Scientist: The target is 5-hydroxyisourate hydrolase from Bacillales: MPSLSTHVLDLHHGIPAQNVKIELFYQQENEPKELITTVITNSDGRCDEQMVTNENWRQGTYELVFHVSDYYKAKNVCLPTPNFLTTVPVRFNMTESPSHYHVPLLVTPWGYQVYRGS

The starting nanobody, numbered sequentially along its chain, is: QVQLQESGGGLVQTGGSLRLSCKASGRNFTTVAAAWSRQAPGKQREFVASIIFRDGSTYYSGSVKGRFTVSRDNAKETVYLQMNDLKPEDSAVYYCAAFVLEYSDDYSDVGLYWGRGTQVTVSS

Computed backbone of the complex, before any changes:
């Protein structure tokens, strides 16, 4: 069973993005996606909880949904209404190998960059 | 691991110009974005400007827009802040931040590093 982690940096303020809600979904072919868990980033922009566990692990397609608009609203960023970004979805496959998947996100109110780390 | 070195600060008269530099050094990293912030005595550190390396997008605080320009040189891992039409209220310690992709044998991640700062003093 692989592990899954993320790391969110707020480029607009030059800080780790704390208190970002992240939802993990599992996508079966021809099925509605299934919410697996919801986590919140800590003061380092990381999650303390394991998103993938022995109880919920399945090989297949996953999607992380980062609630970036809510984050920037909580930071009192004055943005046009409606906000350009709402959530940021990142869809990827997971298999038994490698043993770890790291999916960091760099975000601004106007865009994002996503990477596969390890 | 990644070290940032700011340079180019100093004393300048109102209306003058300065160019700050920030060089990232170390191993096993690639800079993907950079930012400048500043802190005047008794004030909170505030955002000045940023640049995204992939597409060259730049962002400026309202207080410096039109007077300051952030840019970069990929070959040297160096970021610049050109400051024109300087005012006494621009006096501060200027800090560089770099957003990097970094790795080791068993690890890769995004990182955020800050420099020690360079003093800019604008006399009236």
């Amino acid at each position: 069973m692989p592990s899954l982690s993320t790391h969110v940096l707020d480029l607009h303020h030059g800080i780790p993005a704390q208190n970002v809600k992240i939802e993990l979904f599992y996508q079966q072919e021809n099925e509605p996606k299934e919410l697996i868990t919801t986590v919140i980033t800590n003061s380092d922009g990381r999650c303390d909880e394991q998103m993938v566990t022995n109880e919920n692990w399945r090989q297949g397609t996953y999607e992380l949904v980062f609630h970036v608009s809510d984050y920037y609203k909580a930071k009192n960023v004055c943005l046009p209404t409606p906000n350009f970004l709402t959530t940021v979805p990142v869809r990827f496959n997971m298999t038994e190998s490698p043993s770890h998947y790291h999916v960091p996100l760099l975000v601004t109110p106007w865009g994002y960059q996503v990477y596969r780390g390890s | 691991q990644v070290q940032l070195q700011e340079s180019g600060g100093g004393l300048v008269q109102t209306g003058g110009s300065l160019r700050l530099s920030c060089k990232a050094s170390g191993r096993n990293f690639t800079t993907v974005a950079a930012a400048w912030s500043r802190q005047a005595p008794g004030k909170q550190r505030e955002f000045v400007a940023s640049i995204i390396f992939r597409d060259g997008s730049t962002y400026y605080s309202g207080s410096v827009k039109g007077r300051f320009t952030v840019s970069r040189d990929n070959a040297k891992e160096t970021v610049y802040l050109q400051m024109n039409d300087l005012k006494p209220e621009d006096s501060a310690v200027y800090y560089c931040a770099a957003f990097v992709l970094e790795y080791s044998d068993d690890y890769s991640d995004v990182g955020l590093y800050w420099g020690r700062g360079t003093q800019v003093t604008v006399s009236s």

Colleague: All structures and binding effects here are computed from modelled interfaces, not measured.

Scientist: The first trial is D109Q, in the binder's CDR3. Asp109 hydrogen-bonds to the target's His7 and His102 and forms a salt bridge with its Arg46. What happens?

Colleague: The predicted effect is negative. Gln109 only grazes His102, and new contacts elsewhere don't compensate. This basic patch probably prefers a negative charge.

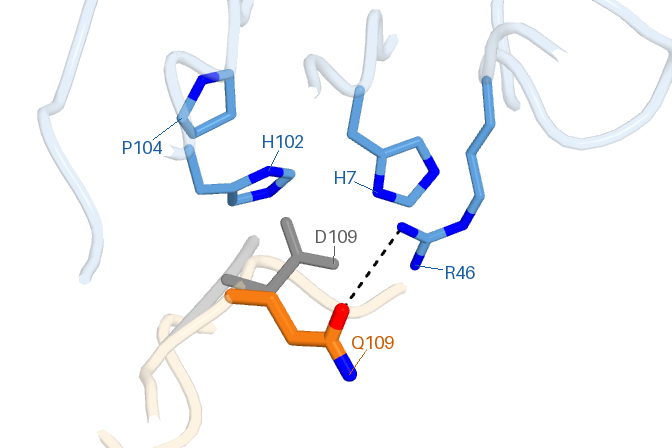
D109Q beside the target's His7, Arg46 and His102, with the old side chain gray, the new one orange and target residues blue. Only one of the repeated predictions is pictured each time, with dashes for its possible hydrogen bonds; the text follows the consensus of the predictions, so the two can differ.

Scientist: What about V110I, also in CDR3? Val110 rests against the target's His7, Leu9, Pro104 and Leu106, and its backbone hydrogen-bonds to His7.

Colleague: The predicted effect is positive, so V110I is carried forward. Ile110 keeps the hydrogen bond and trades Leu106 for the target's Tyr115, which the binder's Val32 now meets too. The extra carbon seems to fill this hydrophobic site better.

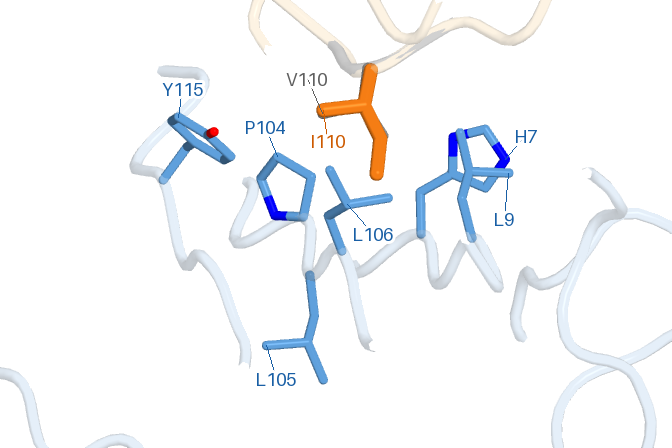
V110I with the target's His7, Leu9, Pro104, Leu106 and Tyr115.

Scientist: And L101E/D106N in CDR3? Leu101 lies against the target's Tyr115, while Asp106 just brushes its Gly117 and Ser118.

Colleague: The predicted effect is strongly negative. The pose shifts, Glu101 hardly reaches the target, and Asn106 has no stable contact. Hydrogen bonds from the binder's Tyr107 and Ser108 also go. That rearrangement may be the cost, though either mutation could cause it.

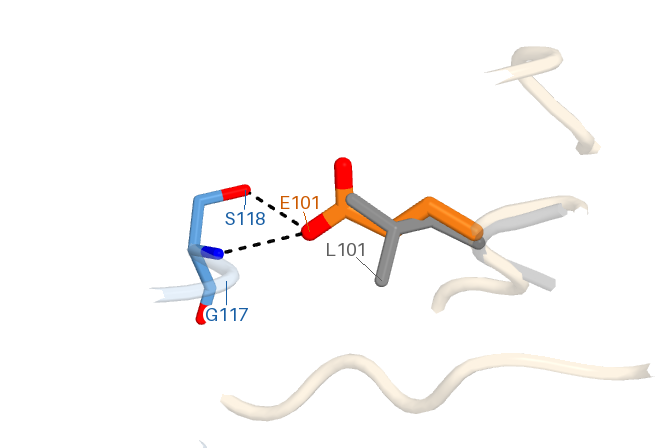
L101E near the target's Gly117 and Ser118, with the old binder overlaid on the new pose.

Scientist: D106E/D109E lengthens both the acid near the target's Gly117 and Ser118 and the one bonded to its His7, His102 and Arg46. How does it fare?

Colleague: It has a large negative predicted effect against the best design so far. Glu109 keeps the aspartate's partners and Glu106 grazes Ser118, so their contacts explain little. The binder's Tyr107 and Ser108 lose hydrogen bonds to the target's His102 and Gly117, perhaps because a longer side chain disturbs the loop.

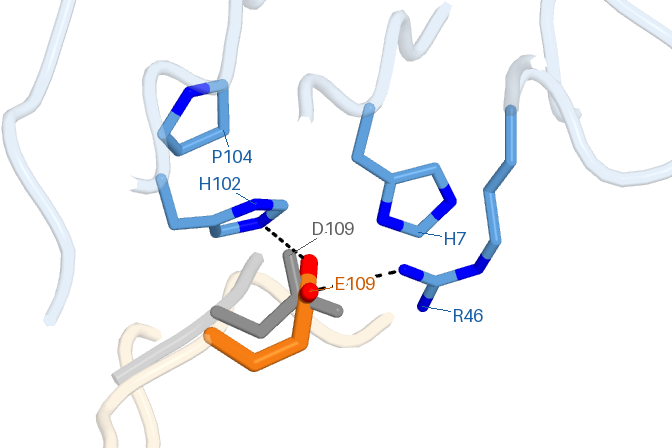
D109E with the target's His7, Arg46 and His102.

Scientist: Next is I52F/L101F. Ile52, in CDR2, touches the target's Gln113, and Leu101 touches its Tyr115.

Colleague: Here the predicted effect is positive, and both mutations are kept. Phe52 spreads across the target's Leu11, Leu106, Thr108, Tyr112 and Gln113, while Phe101 meets Gly117. The binder's Ser108 switches its backbone bond from Gly117 to Ser118. A broad ring on a largely nonpolar patch is a plausible reason, though the mutations come together.

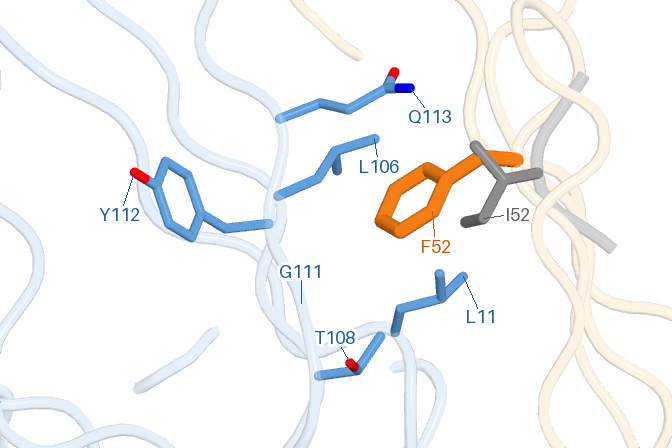
I52F among the target's Leu11, Leu106, Thr108, Tyr112 and Gln113.

Scientist: How about F52Y/S108T? Phe52 covers that patch, and Ser108, in CDR3, hydrogen-bonds to the target's Ser118.

Colleague: The predicted effect is sharply negative. Tyr52 loses the target's Thr108 and Tyr112, and the binder's new Thr108 bonds to the Gly117 backbone instead of Ser118. The hydroxyl may fit the patch poorly, or the threonine's methyl may crowd the loop.

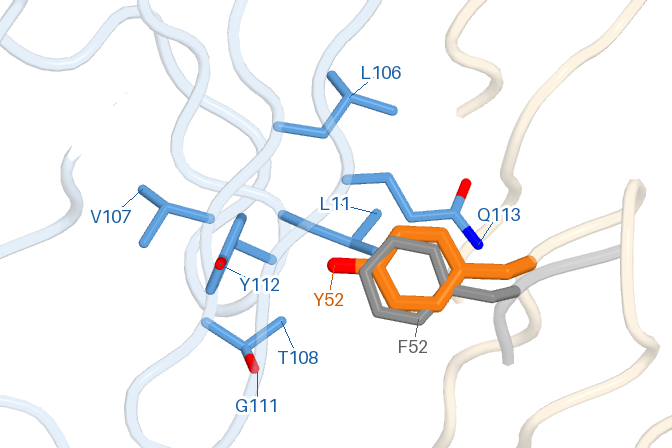
F52Y with the target's Leu11, Leu106, Thr108, Tyr112 and Gln113.

Scientist: What does F101K do, given that Phe101 rests on the target's Gly117?

Colleague: Its predicted effect is neutral, so Phe101 stays. Lys101 only skims the target's Arg116, and the binder's Ser108 moves its bonds to Gly117. The ring apparently matters little, which points to Phe52 as the likelier source of the earlier gain.

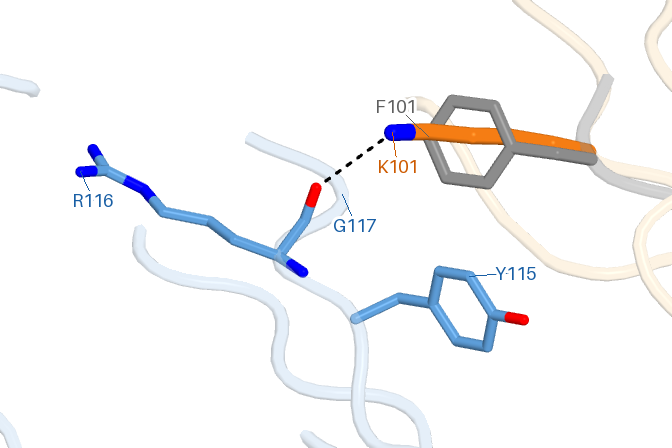
F101K near the target's Tyr115, Arg116 and Gly117.

Scientist: Then S108Q/L112G, both in CDR3? Ser108 bonds to the target's Ser118, and Leu112 lies on its Gly14 and Ile15.

Colleague: Together their predicted effect is strongly negative. Gln108 bonds to the Gly117 backbone, and the binder's Gly112 makes no lasting contact. A similar switch to Gly117 was tolerated with F101K, so I suspect the missing leucine, although this pair can't establish that.

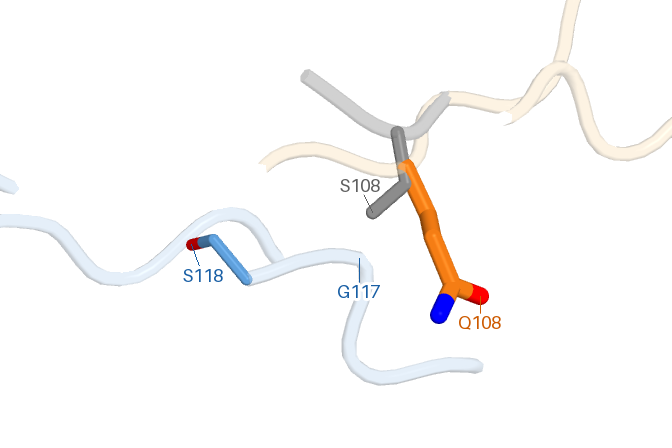
S108Q beside the target's Gly117 and Ser118.

Scientist: And D106F/D109W? Asp106 grazes the target's Ser118, while Asp109 engages its His7, His102 and Arg46.

Colleague: That gives a negative predicted effect. Phe106 still only grazes Ser118, Trp109 scarcely reaches His102, and the binder's Ile110 loses its backbone bond to His7. As with glutamine, losing the acid at 109 probably hurts.

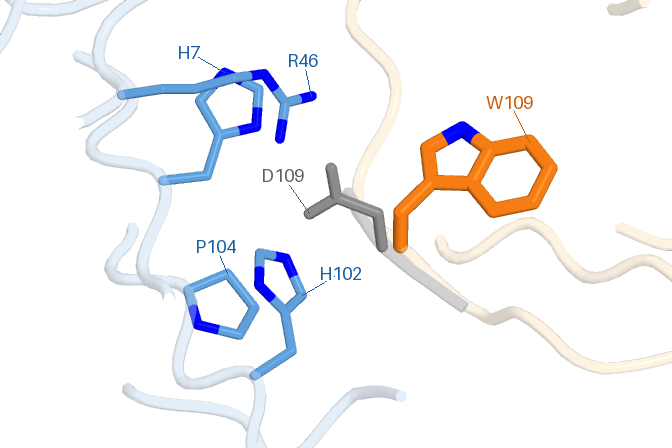
D109W with the target's His7, Arg46 and His102.

Scientist: A33G removes a methyl group in CDR1, where Ala33 touches the target's Leu11. What follows?

Colleague: The predicted effect is negative, and large. Gly33 has no stable contact, and the binder's Ser108 again swaps Ser118 for Gly117. The methyl may fill a snug space against Leu11, and glycine may also loosen the backbone.

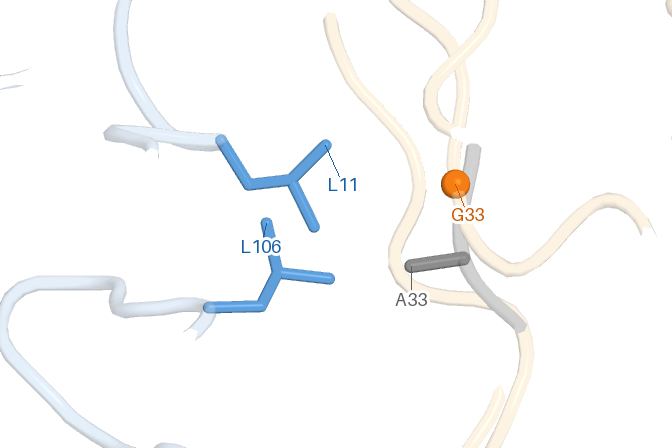
A33G near the target's Leu11 and Leu106.

Scientist: What about S57T/L112I? Ser57, in CDR2, makes no regular contact, and Leu112 touches the target's Gly14 and Ile15.

Colleague: The predicted effect is positive, making this the best design so far. Thr57 stays clear of the target, while Ile112 adds the target's Leu9 and Pro16 to the leucine's partners. Its branching probably suits this surface, though a contribution from Thr57 can't be excluded.

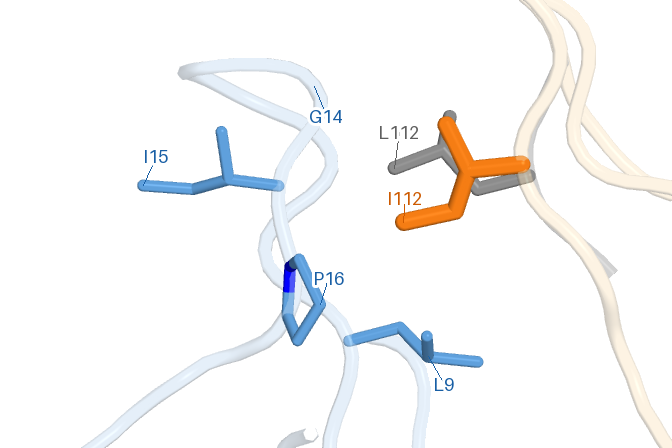
L112I against the target's Leu9, Gly14, Ile15 and Pro16.

Scientist: And I112Y, replacing the isoleucine that spans the target's Leu9, Gly14, Ile15 and Pro16?

Colleague: For that, the predicted effect is negative. Tyr112 keeps only Leu9 and Pro16, and the binder's Phe99 loses the target's Asp10. A compact aliphatic group seems to fit better than a long, flat ring.

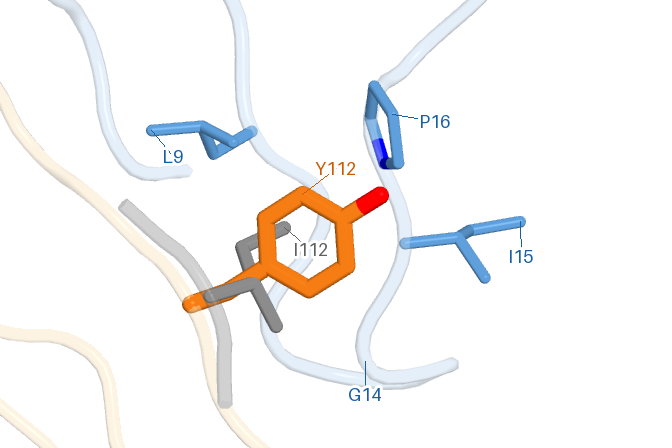
I112Y with the target's Leu9, Gly14, Ile15 and Pro16.

Scientist: How does Y59I/F99M do? Tyr59, in CDR2, touches the target's Thr108 and Trp110. Phe99, in CDR3, covers its Leu9, Asp10, Leu11, Gly14 and Leu106.

Colleague: A large negative effect is predicted. Ile59 loses Thr108 and Met99 loses Gly14, while their other contacts remain. The rings probably cover these surfaces more fully, but I can't divide the loss between them.

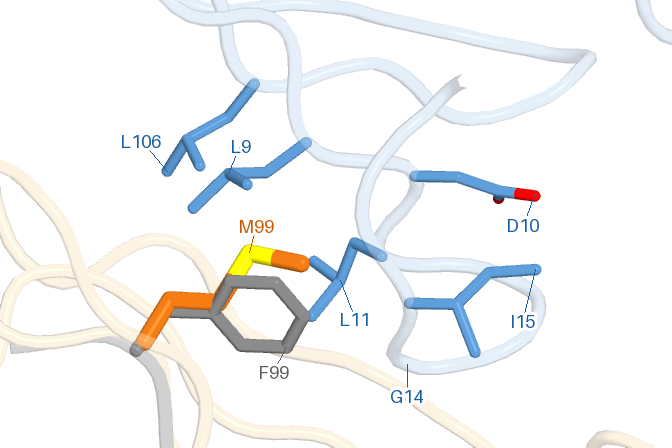
F99M among the target's Leu9, Asp10, Leu11, Gly14 and Leu106.

Scientist: D106G/Y107S trims CDR3 where Asp106 brushes the target's Ser118 and Tyr107 rests against it. Does that matter?

Colleague: The predicted effect is neutral, and the pair isn't kept. Both new residues only skim Ser118, suggesting that neither original side chain carries much of the interface.

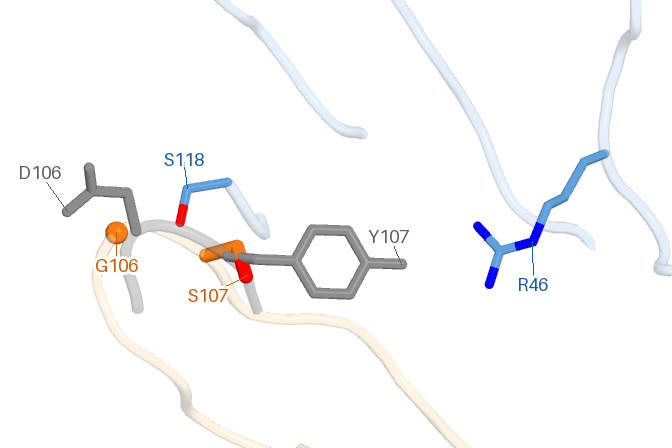
D106G/Y107S near the target's Arg46 and Ser118.

Scientist: And F101L/Y107S? Phe101 now touches the target's Tyr115 and Gly117, and Tyr107 its Ser118.

Colleague: Again the predicted effect is about nil, so the best design so far stands. Leu101 has no stable contact and Ser107 just grazes Ser118. Packing against the target's tail seems dispensable at these positions.

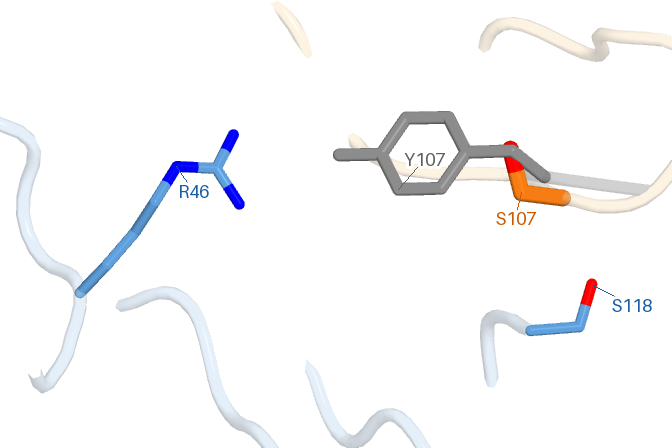
Y107S near the target's Arg46 and Ser118.

Scientist: What about Y59F/I110G? Tyr59 meets the target's Thr108 and Trp110. Ile110 nestles against its Leu9, Pro104 and Tyr115, with a backbone bond to His7.

Colleague: The predicted effect is heavily negative. Phe59 keeps only Trp110, and the binder's Gly110 loses the hydrogen bond and nearly all its packing. Emptying that hydrophobic site is the likely cause, though the missing tyrosine hydroxyl may contribute.

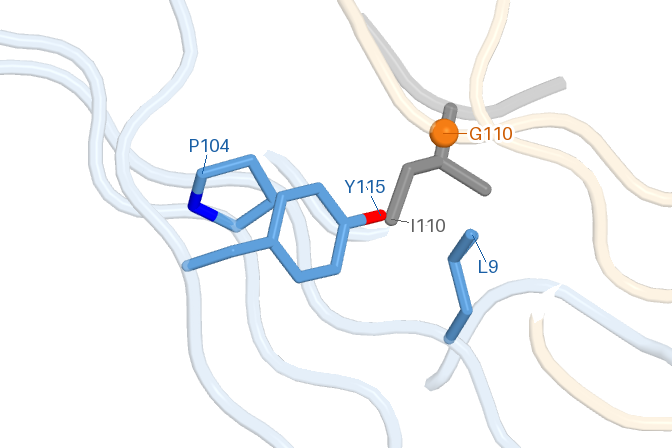
I110G with the target's Leu9, Pro104 and Tyr115.

Scientist: Which design comes out best overall?

Colleague: The one carrying I52F/S57T/L101F/V110I/L112I. Its predicted binding is far better than the starting design's, and its modelled interface is confident: QVQLQESGGGLVQTGGSLRLSCKASGRNFTTVAAAWSRQAPGKQREFVASIFFRDGTTYYSGSVKGRFTVSRDNAKETVYLQMNDLKPEDSAVYYCAAFVFEYSDDYSDIGIYWGRGTQVTVSS

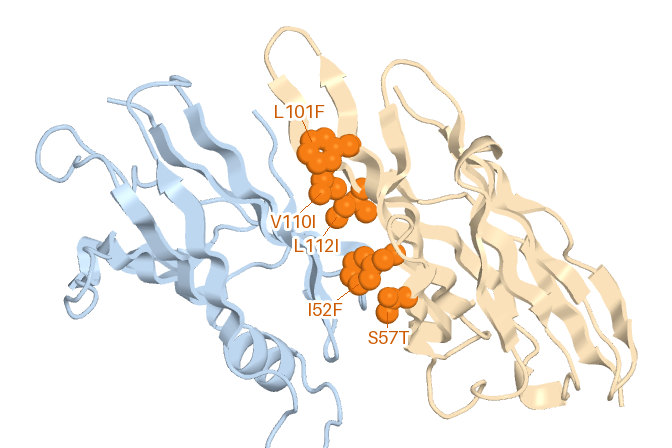
The final complex, with the target pale blue, the binder pale orange and side chains that differ from the start as orange spheres.

Scientist: So what does this target want from a binder?

Colleague: The predictions favor close hydrophobic packing around the target's Leu9, Leu11 and Leu106. On the binder, that means isoleucine at 110 and 112, alanine at 33, and probably phenylalanine at 52 and 99, with Tyr59 against the target's Trp110. They also favor the binder's Asp109 facing the target's His7, His102 and Arg46, and the backbone bond from position 110 to His7.

Binder positions 101, 106 and 107 look more tolerant, although the pairs containing Glu101 or Glu106 fare badly. The predictions argue against losing the charge at 109, tyrosine at 112 and glycine at 33. From paired mutations only, they also discourage glycine at 110 or 112, tyrosine at 52, larger residues at 108, and replacing Tyr59 or Phe99.